# Designing a minibinder against a helix-hairpin-helix domain

The surface covered by the binder is a glycine-rich hairpin loop and its neighboring helices, on a helix-hairpin-helix domain-containing protein from Paraglaciecola. It offers exposed backbone, a hydrophobic patch and several basic side chains. All structures and binding effects described here come from computation, not measurement.

Target: MMNKYTVAFLFSLSSLLFLPSFLHAAPVKNEASQVKTVKVNINTAHLEELILLPGIGAKKAQSIIEYRTKNGKFKSLNELTEVKGIGSKMLQKLEGRIKLN

Starting binder, 85 residues: SELERRASRFIRRVKREHLEVFLLMRRGGRRRARRRMRRLRRRNRREYRRIMRRNGGYEDLPEDIRMDLDAIYYGDDGYDGILDD

Modelled complex:
């Protein structure tokens, strides 16, 4: 399960934001084989992260941000269905890809 | 699989391009954004066809990848909301 390319992918996507901490604390060695299982935090993620979710393009990603701005942080994954354009069928496909914290 | 990896990379690139155009539209560049999106859609549909030319394996792709590929190829105007009238 360990995959060196997964570490390289994550590095290129977020490297600018975390370089100082990541390099000092954990110099690229990651035990938990990060085989593209990094979940997106729907309470903190920016547009660039949200669009990486399956079925989520720029419009739906913006709707997620607008919802949490108006109503506060999501308290459950099921609350995502309150966002326009996201129904229970889409939530079902997202459940392996998202987290709250 | 090699097809899954190539499709995933293609999808990520397309989504980032679409986000950039979406942000241009929100800054008031609606006509320019729509023209750019139409051009991108044509180019990306051509690349979709190139990637999928040897179509063995589409049915074996994860459903989330197939969903994004279909949106790219068929130009679902509601997918990103940029070409909605």
């Amino acid at each position: 399960m360990m995959n060196k390319y997964t570490v390289a992918f994550l590095f290129s996507l977020s490297s600018l934001l975390f370089l100082p901490s990541f390099l000092h604390a954990a110099p690229v060695k990651n035990e938990a084989s990060q085989v593209k299982t990094v979940k997106v935090n729907i309470n903190t993620a920016h547009l660039e992260e949200l669009i990486l979710l399956p079925g989520i393009g720029a419009k739906k990603a913006q709707s997620i941000i607008e919802y949490r701005t108006k109503n506060g942080k999501f308290k459950s994954l099921n609350e995502l269905t309150e966002v326009k354009g996201i129904g229970s069928k889409m939530l079902q496909k997202l459940e392996g890809r998202i987290k709250l914290n | 699989s090699e097809l899954e990896r190539r499709a995933s990379r293609f999808i990520r690139r397309v989504k980032r391009e679409h986000l950039e155009v979406f942000l241009l539209m929100r800054r008031g560049g609606r006509r320019r954004a729509r023209r750019r999106m139409r051009r991108l859609r044509r180019r990306n549909r051509r690349e979709y066809r190139r990637i999928m030319r040897r179509n063995g394996g589409y049915e074996d792709l994860p459903e989330d990848i197939r969903m994004d590929l279909d949106a790219i190829y068929y130009g679902d105007d509601g997918y990103d909301g940029i070409l909605d009238d």

Initially, the binder's helix 1 lies along target L47 to Q62, helix 3 meets the hairpin and target K93 and R97, and the C-terminal tail touches target G57 and A58. Residues belong to the binder unless marked as the target's. Each trial modifies the current lead, the best design so far.

## Helix 1 and the hairpin backbone

Trial 1 introduces L19R and R26S, and the predicted consequence is weakened binding. L19 rested on target L47, E48 and I51, while R26 hydrogen-bonded to target Q62. The variant has no reliable pose. Charge on a largely hydrophobic patch may be costly, but either substitution could be responsible.

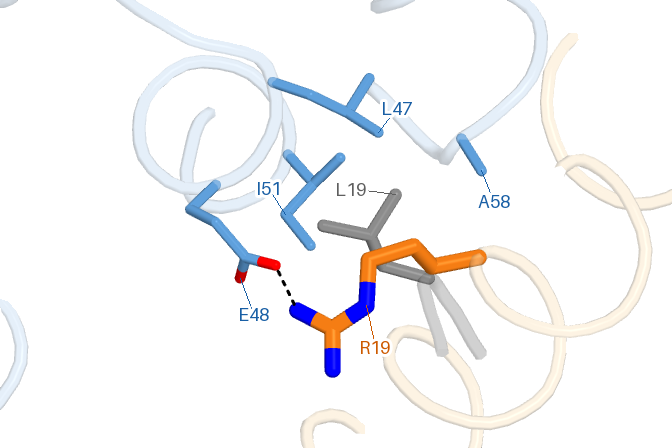
L19R beside target L47, E48, I51 and A58, with the old side chain gray, the new orange and target residues blue. Here and below, any dashes link polar atoms that lie close in one sampled model; the text follows the consensus of the predictions, so the two can differ.

In trial 2, K15L, G78D, D80V and D84N seem to diminish predicted affinity, leaving the pose uncertain. K15 hydrogen-bonded to the backbone of target I51, L53 and I56, and D80 to that of target A58. Leucine and valine side chains cannot make such bonds.

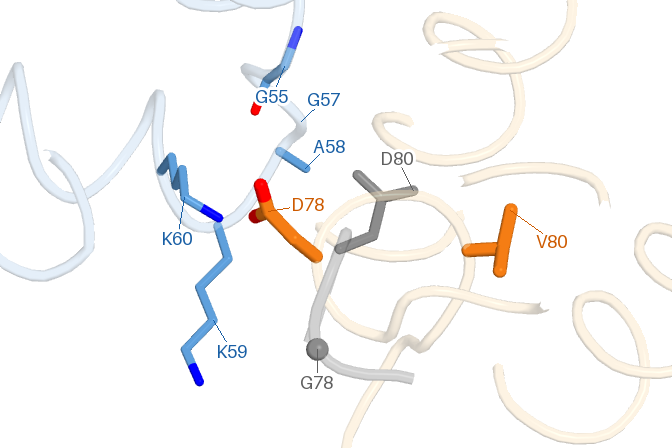
G78D and D80V near target G55 and G57 to K60.

In trial 3, E4N, L19A, R45Q and I72G seem to leave modelled complex formation about unchanged, so the lead stays. Only position 19 contacts the target: in a different pose, alanine meets target E48, I51 and L52. A small nonpolar residue appears tolerable here.

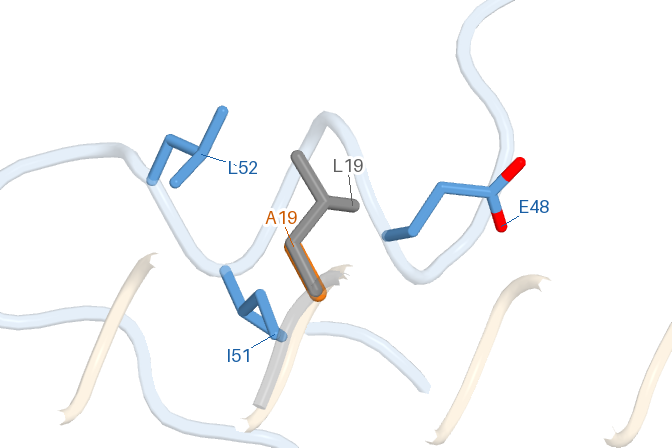
L19A with target E48, I51 and L52.

Trial 4 builds the K15E variant, predicted to be by far the weaker binder. No dependable pose emerges. Lysine's ammonium group can donate hydrogen bonds to the hairpin's backbone carbonyls, whereas glutamate would probably repel them. This single substitution shows how much depends on position 15.

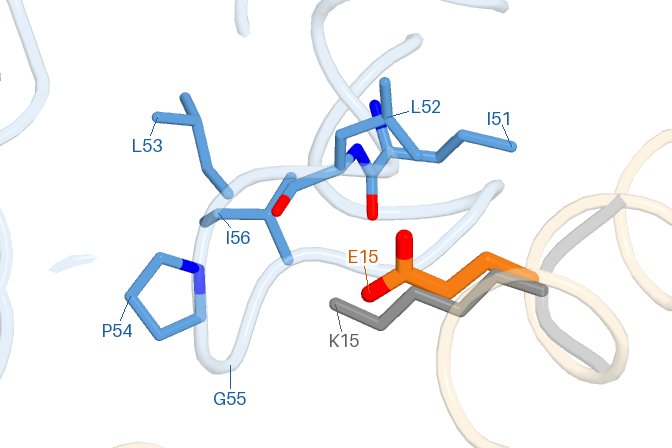
K15E against target I51 to I56.

## The tail and the binder's framework

Trial 5 introduces M52L and D76E, giving an improved predicted affinity, and both are carried forward. Neither position steadily touches the target before or after, but G81 gains a backbone hydrogen bond to target K59. The tail may settle differently.

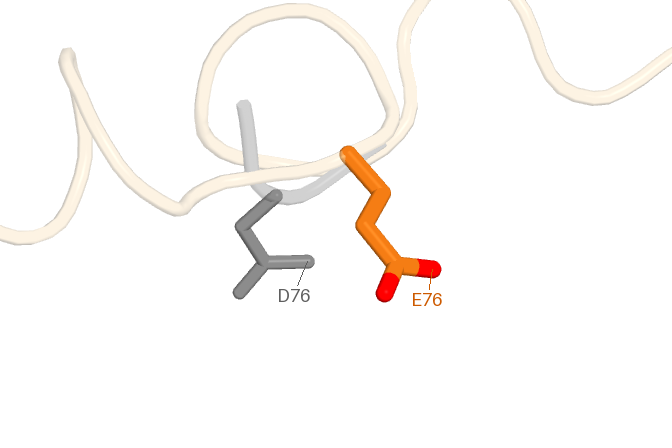
D76E in the binder's tail.

With Y58F, I65V, Y74F and G81A in trial 6, modelled engagement likely intensifies, and this becomes the current lead. The first three make no lasting contact, and A81 keeps glycine's backbone bond. Y79 leaves target G57, whose backbone now bonds to D77, while E76 packs against target K59 and forms a salt bridge with target K60. The acidic tail apparently fits this basic stretch better, though no single substitution can be credited.

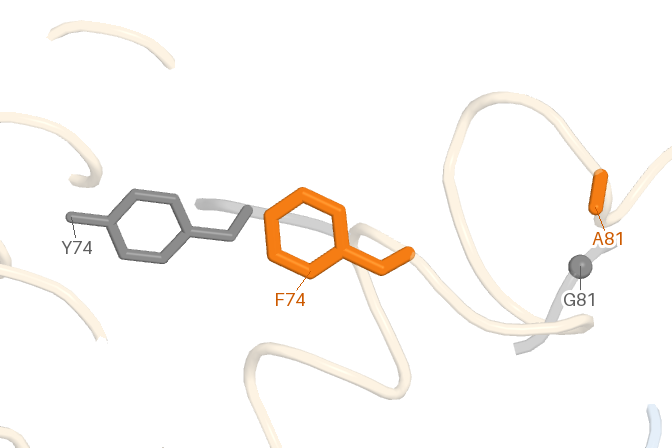
G81A and Y74F in the binder.

Trial 7 combines L19F, A71S, D77L and A81F, and the computed consequence is greatly weakened binding. The pose becomes unreliable. D77 hydrogen-bonded to the target backbone from G57 to K60, where its carboxylate probably caps the start of a helix, as leucine cannot. Bulkier residues at 19 and 81, or serine against target G55, may also interfere.

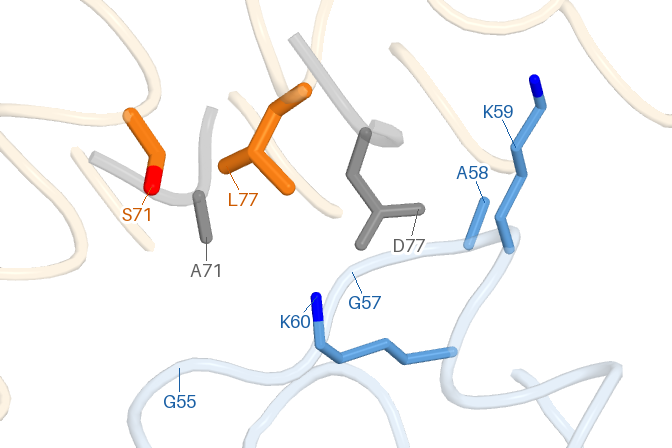
D77L and A71S near target G55 and G57 to K60.

In trial 8, E20R seems to enhance predicted affinity and joins the lead. Neither side chain holds a steady target contact, so the contacts do not explain the gain.

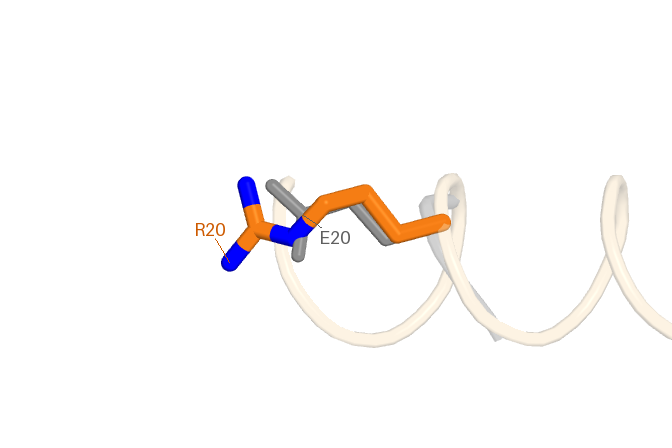
E20R on the binder's helix 1.

## The two helices and the flanks of the site

In trial 9, R12E, R16G, L23R and I82G seem to strongly disfavor modelled complex formation. R23 gains a salt bridge with target E48, but position 12 leaves target L52. The pose shifts, costing K15 its bond to target I56 and F22 its packing on target K59. Glycine may also loosen helix 1.

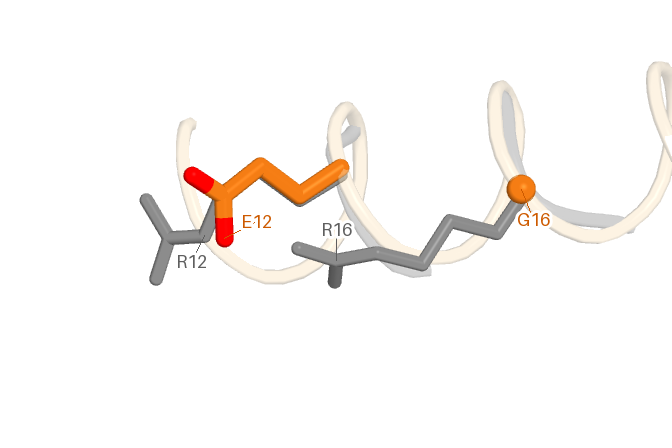
R12E and R16G on the binder's helix 1.

Trial 10's variant, R26E, D64E, M67A and G78W, is predicted to be much the weaker binder. D64 formed salt bridges with target K93 and R97, but in the shifted pose E64 only packs against target P54. Positions 26 and 67 lose target Q62 and K93, respectively. W78's new contact with target G57 apparently cannot compensate.

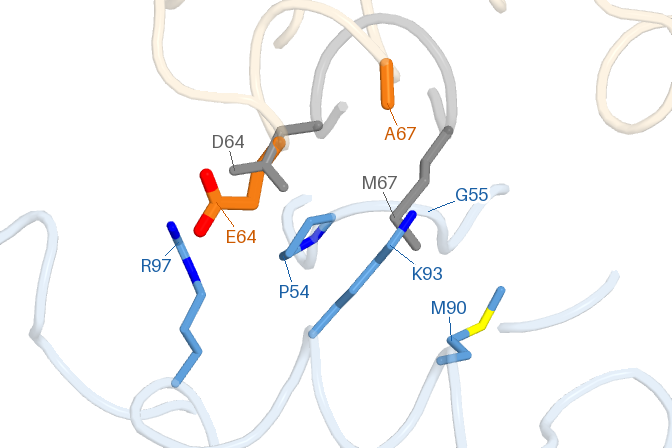
D64E and M67A near target P54, G55, M90, K93 and R97.

Trial 11 introduces R16L and R26E, giving a compromised predicted affinity. L16 packs against target I51, which arginine only grazed, but E26 scarcely reaches target Q62. As the pose shifts, D77 loses its bonds to target G57 and K60, which may outweigh the added hydrophobic contact.

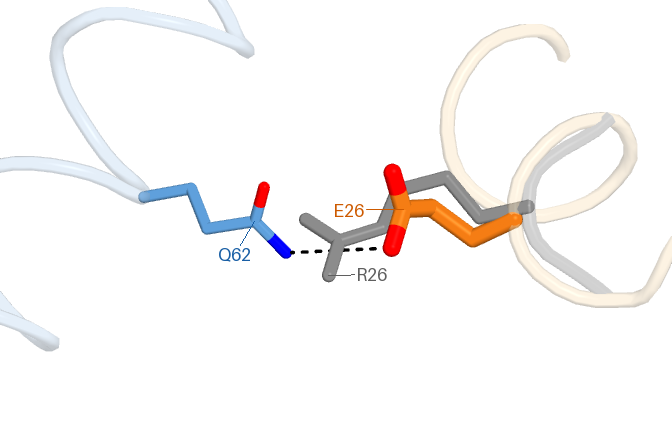
R26E beside target Q62.

## The tail at the target's lysine pair

With E76D and A81E in trial 12, modelled engagement likely fades sharply. E76 reached target K59 and K60, whereas D76, one methylene shorter, holds neither. E81 packs against target K59 but loses the backbone bond. Keeping the charge at 76 seems insufficient.

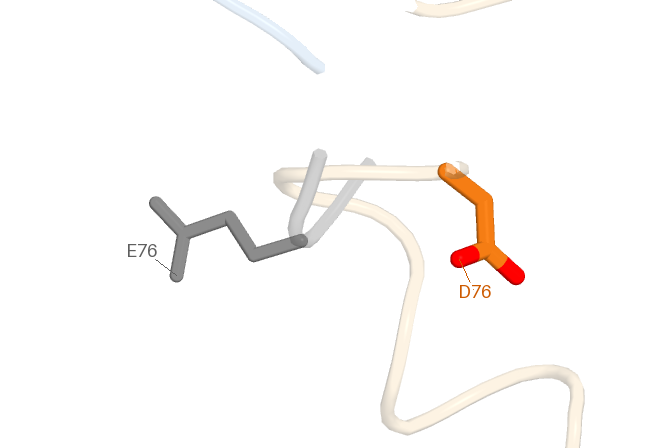
E76D in the binder's tail.

Trial 13 makes the reversions V65I and A81G, and the predicted consequence is much weaker binding. Position 65 remains out of contact, while G81 only brushes target K59. Y79 moves onto target G55 and G57, and A71 and E76 lose packing. Alanine may restrain the tail better than flexible glycine, although V65I could contribute.

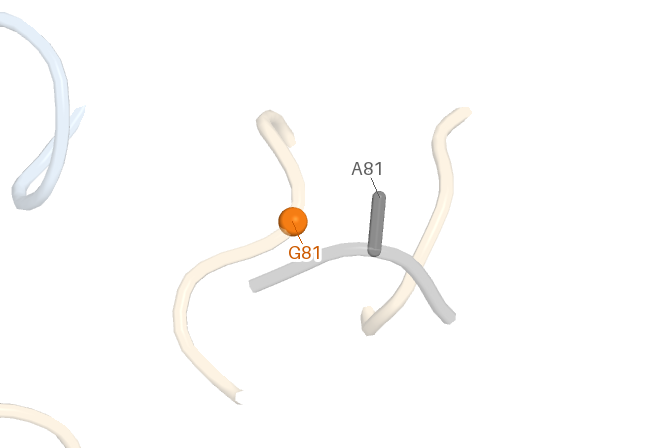
A81G in the binder's tail.

In trial 14, E76D and L83F seem to diminish computed affinity. Position 83 makes no steady contact either way, and D76 again misses both target lysines. The pose shifts and D77 loses its bond to target G57, suggesting that glutamate's reach helps position the tail.

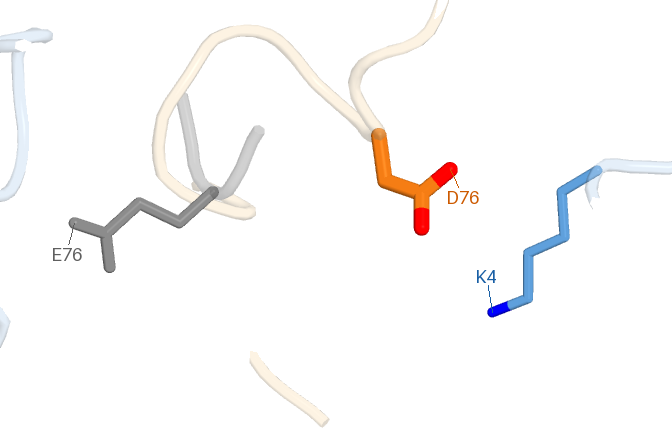
E76D with target K4.

In trial 15, R16L, L23R, E76D and I82A seem to heavily disfavor modelled complex formation. This time D76 keeps the salt bridge with target K60, but still loses the packing on target K59, as does F22. R23 again pairs with target E48 without rescuing the design.

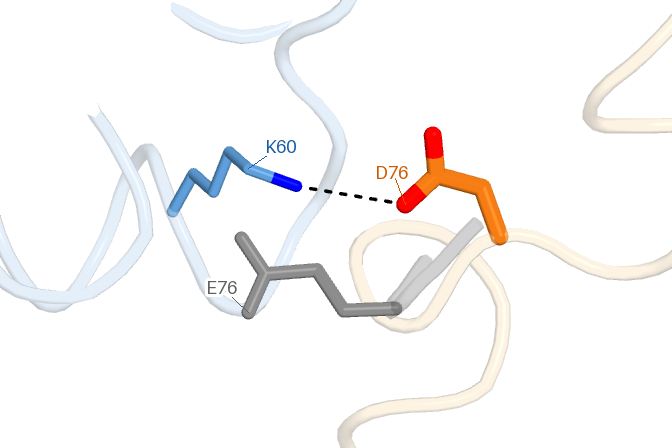
E76D beside target K60.

## Contacts around the hairpin

Trial 16's variant, F22E, E63W, A71I and E76K, is predicted to be the weaker binder by a wide margin. F22 covered target A58, K59 and Q62, while E22 retains only A58. W63 trades a salt bridge with target K93 for packing, and I71 still meets target G55. K76, plausibly repelled by the target's lysines, loses contact, and the pose shifts.

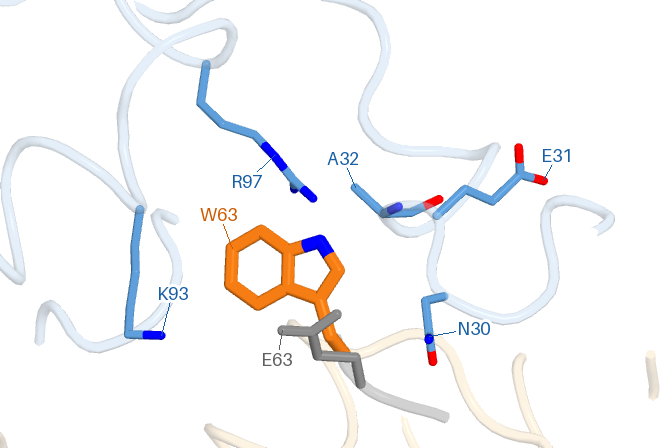
E63W among target N30, E31, A32, K93 and R97.

Trial 17 introduces K15R, F22H, M67P and D77E, giving a severely compromised predicted affinity and no trustworthy pose. Charges at 15 and 77 are conserved, but bonds to the target backbone probably demand precise geometry. Proline could also disrupt helix 3, so the cause is unresolved.

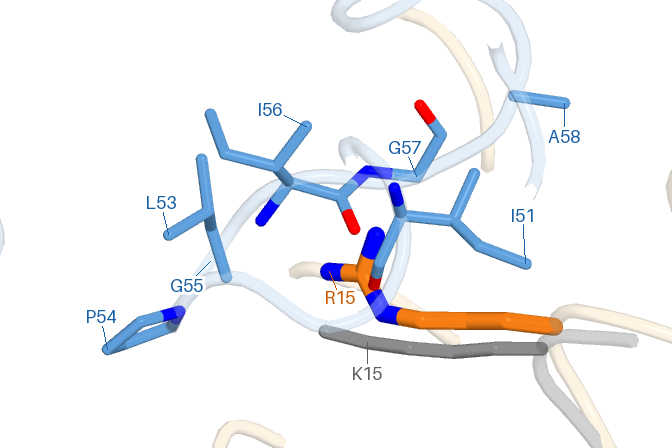
K15R near target I51 and L53 to A58.

With H18M and L19I in trial 18, modelled engagement likely fades steeply. M18 loses histidine's faint touch on target A58. I19 keeps target L47, I51 and A58 but loses E48, perhaps because of its branching near the backbone. E76, A81 and D84 also lose contacts with target K59.

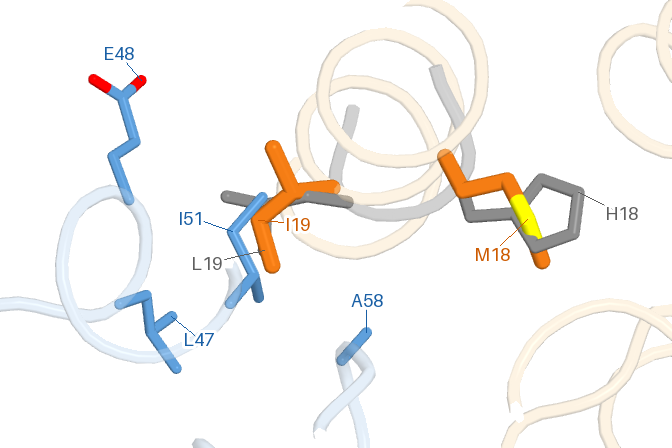
L19I and H18M near target L47, E48, I51 and A58.

## What this target wants from a binder

The best design is that of trial 8, carrying E20R, M52L, Y58F, I65V, Y74F, D76E and G81A. It is predicted to bind far better than the start, with a confidently modelled interface.

Final binder: SELERRASRFIRRVKREHLRVFLLMRRGGRRRARRRMRRLRRRNRREYRRILRRNGGFEDLPEDVRMDLDAIYFGEDGYDAILDD

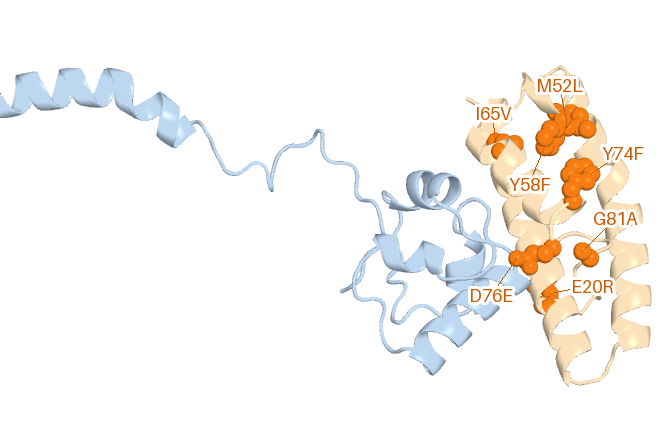
The final complex, with the target pale blue, the binder pale orange and substituted side chains as orange spheres.

The predictions favor polar side chains matched to the target's exposed backbone: K15 at target I51, L53 and I56, D68 at target G55, and D77 at target G57 to K60. Only position 15 was changed alone, so the other preferences are less certain.

Around these anchors, they favor modest nonpolar bulk at 19, an aromatic F22, and R12 and R26 against target L52 and Q62. Target K93 and R97 suit the acids E63 and D64, with M67 packing against K93. Target K59 and K60 suit the longer acid E76, supported by backbone bonds from A81 and D84 to K59.

The predictions argue against reversing the charge at 15 or 76, shortening E76, placing charge or extra bulk at 19, and gaining peripheral contacts at the expense of the hairpin and its adjoining lysines.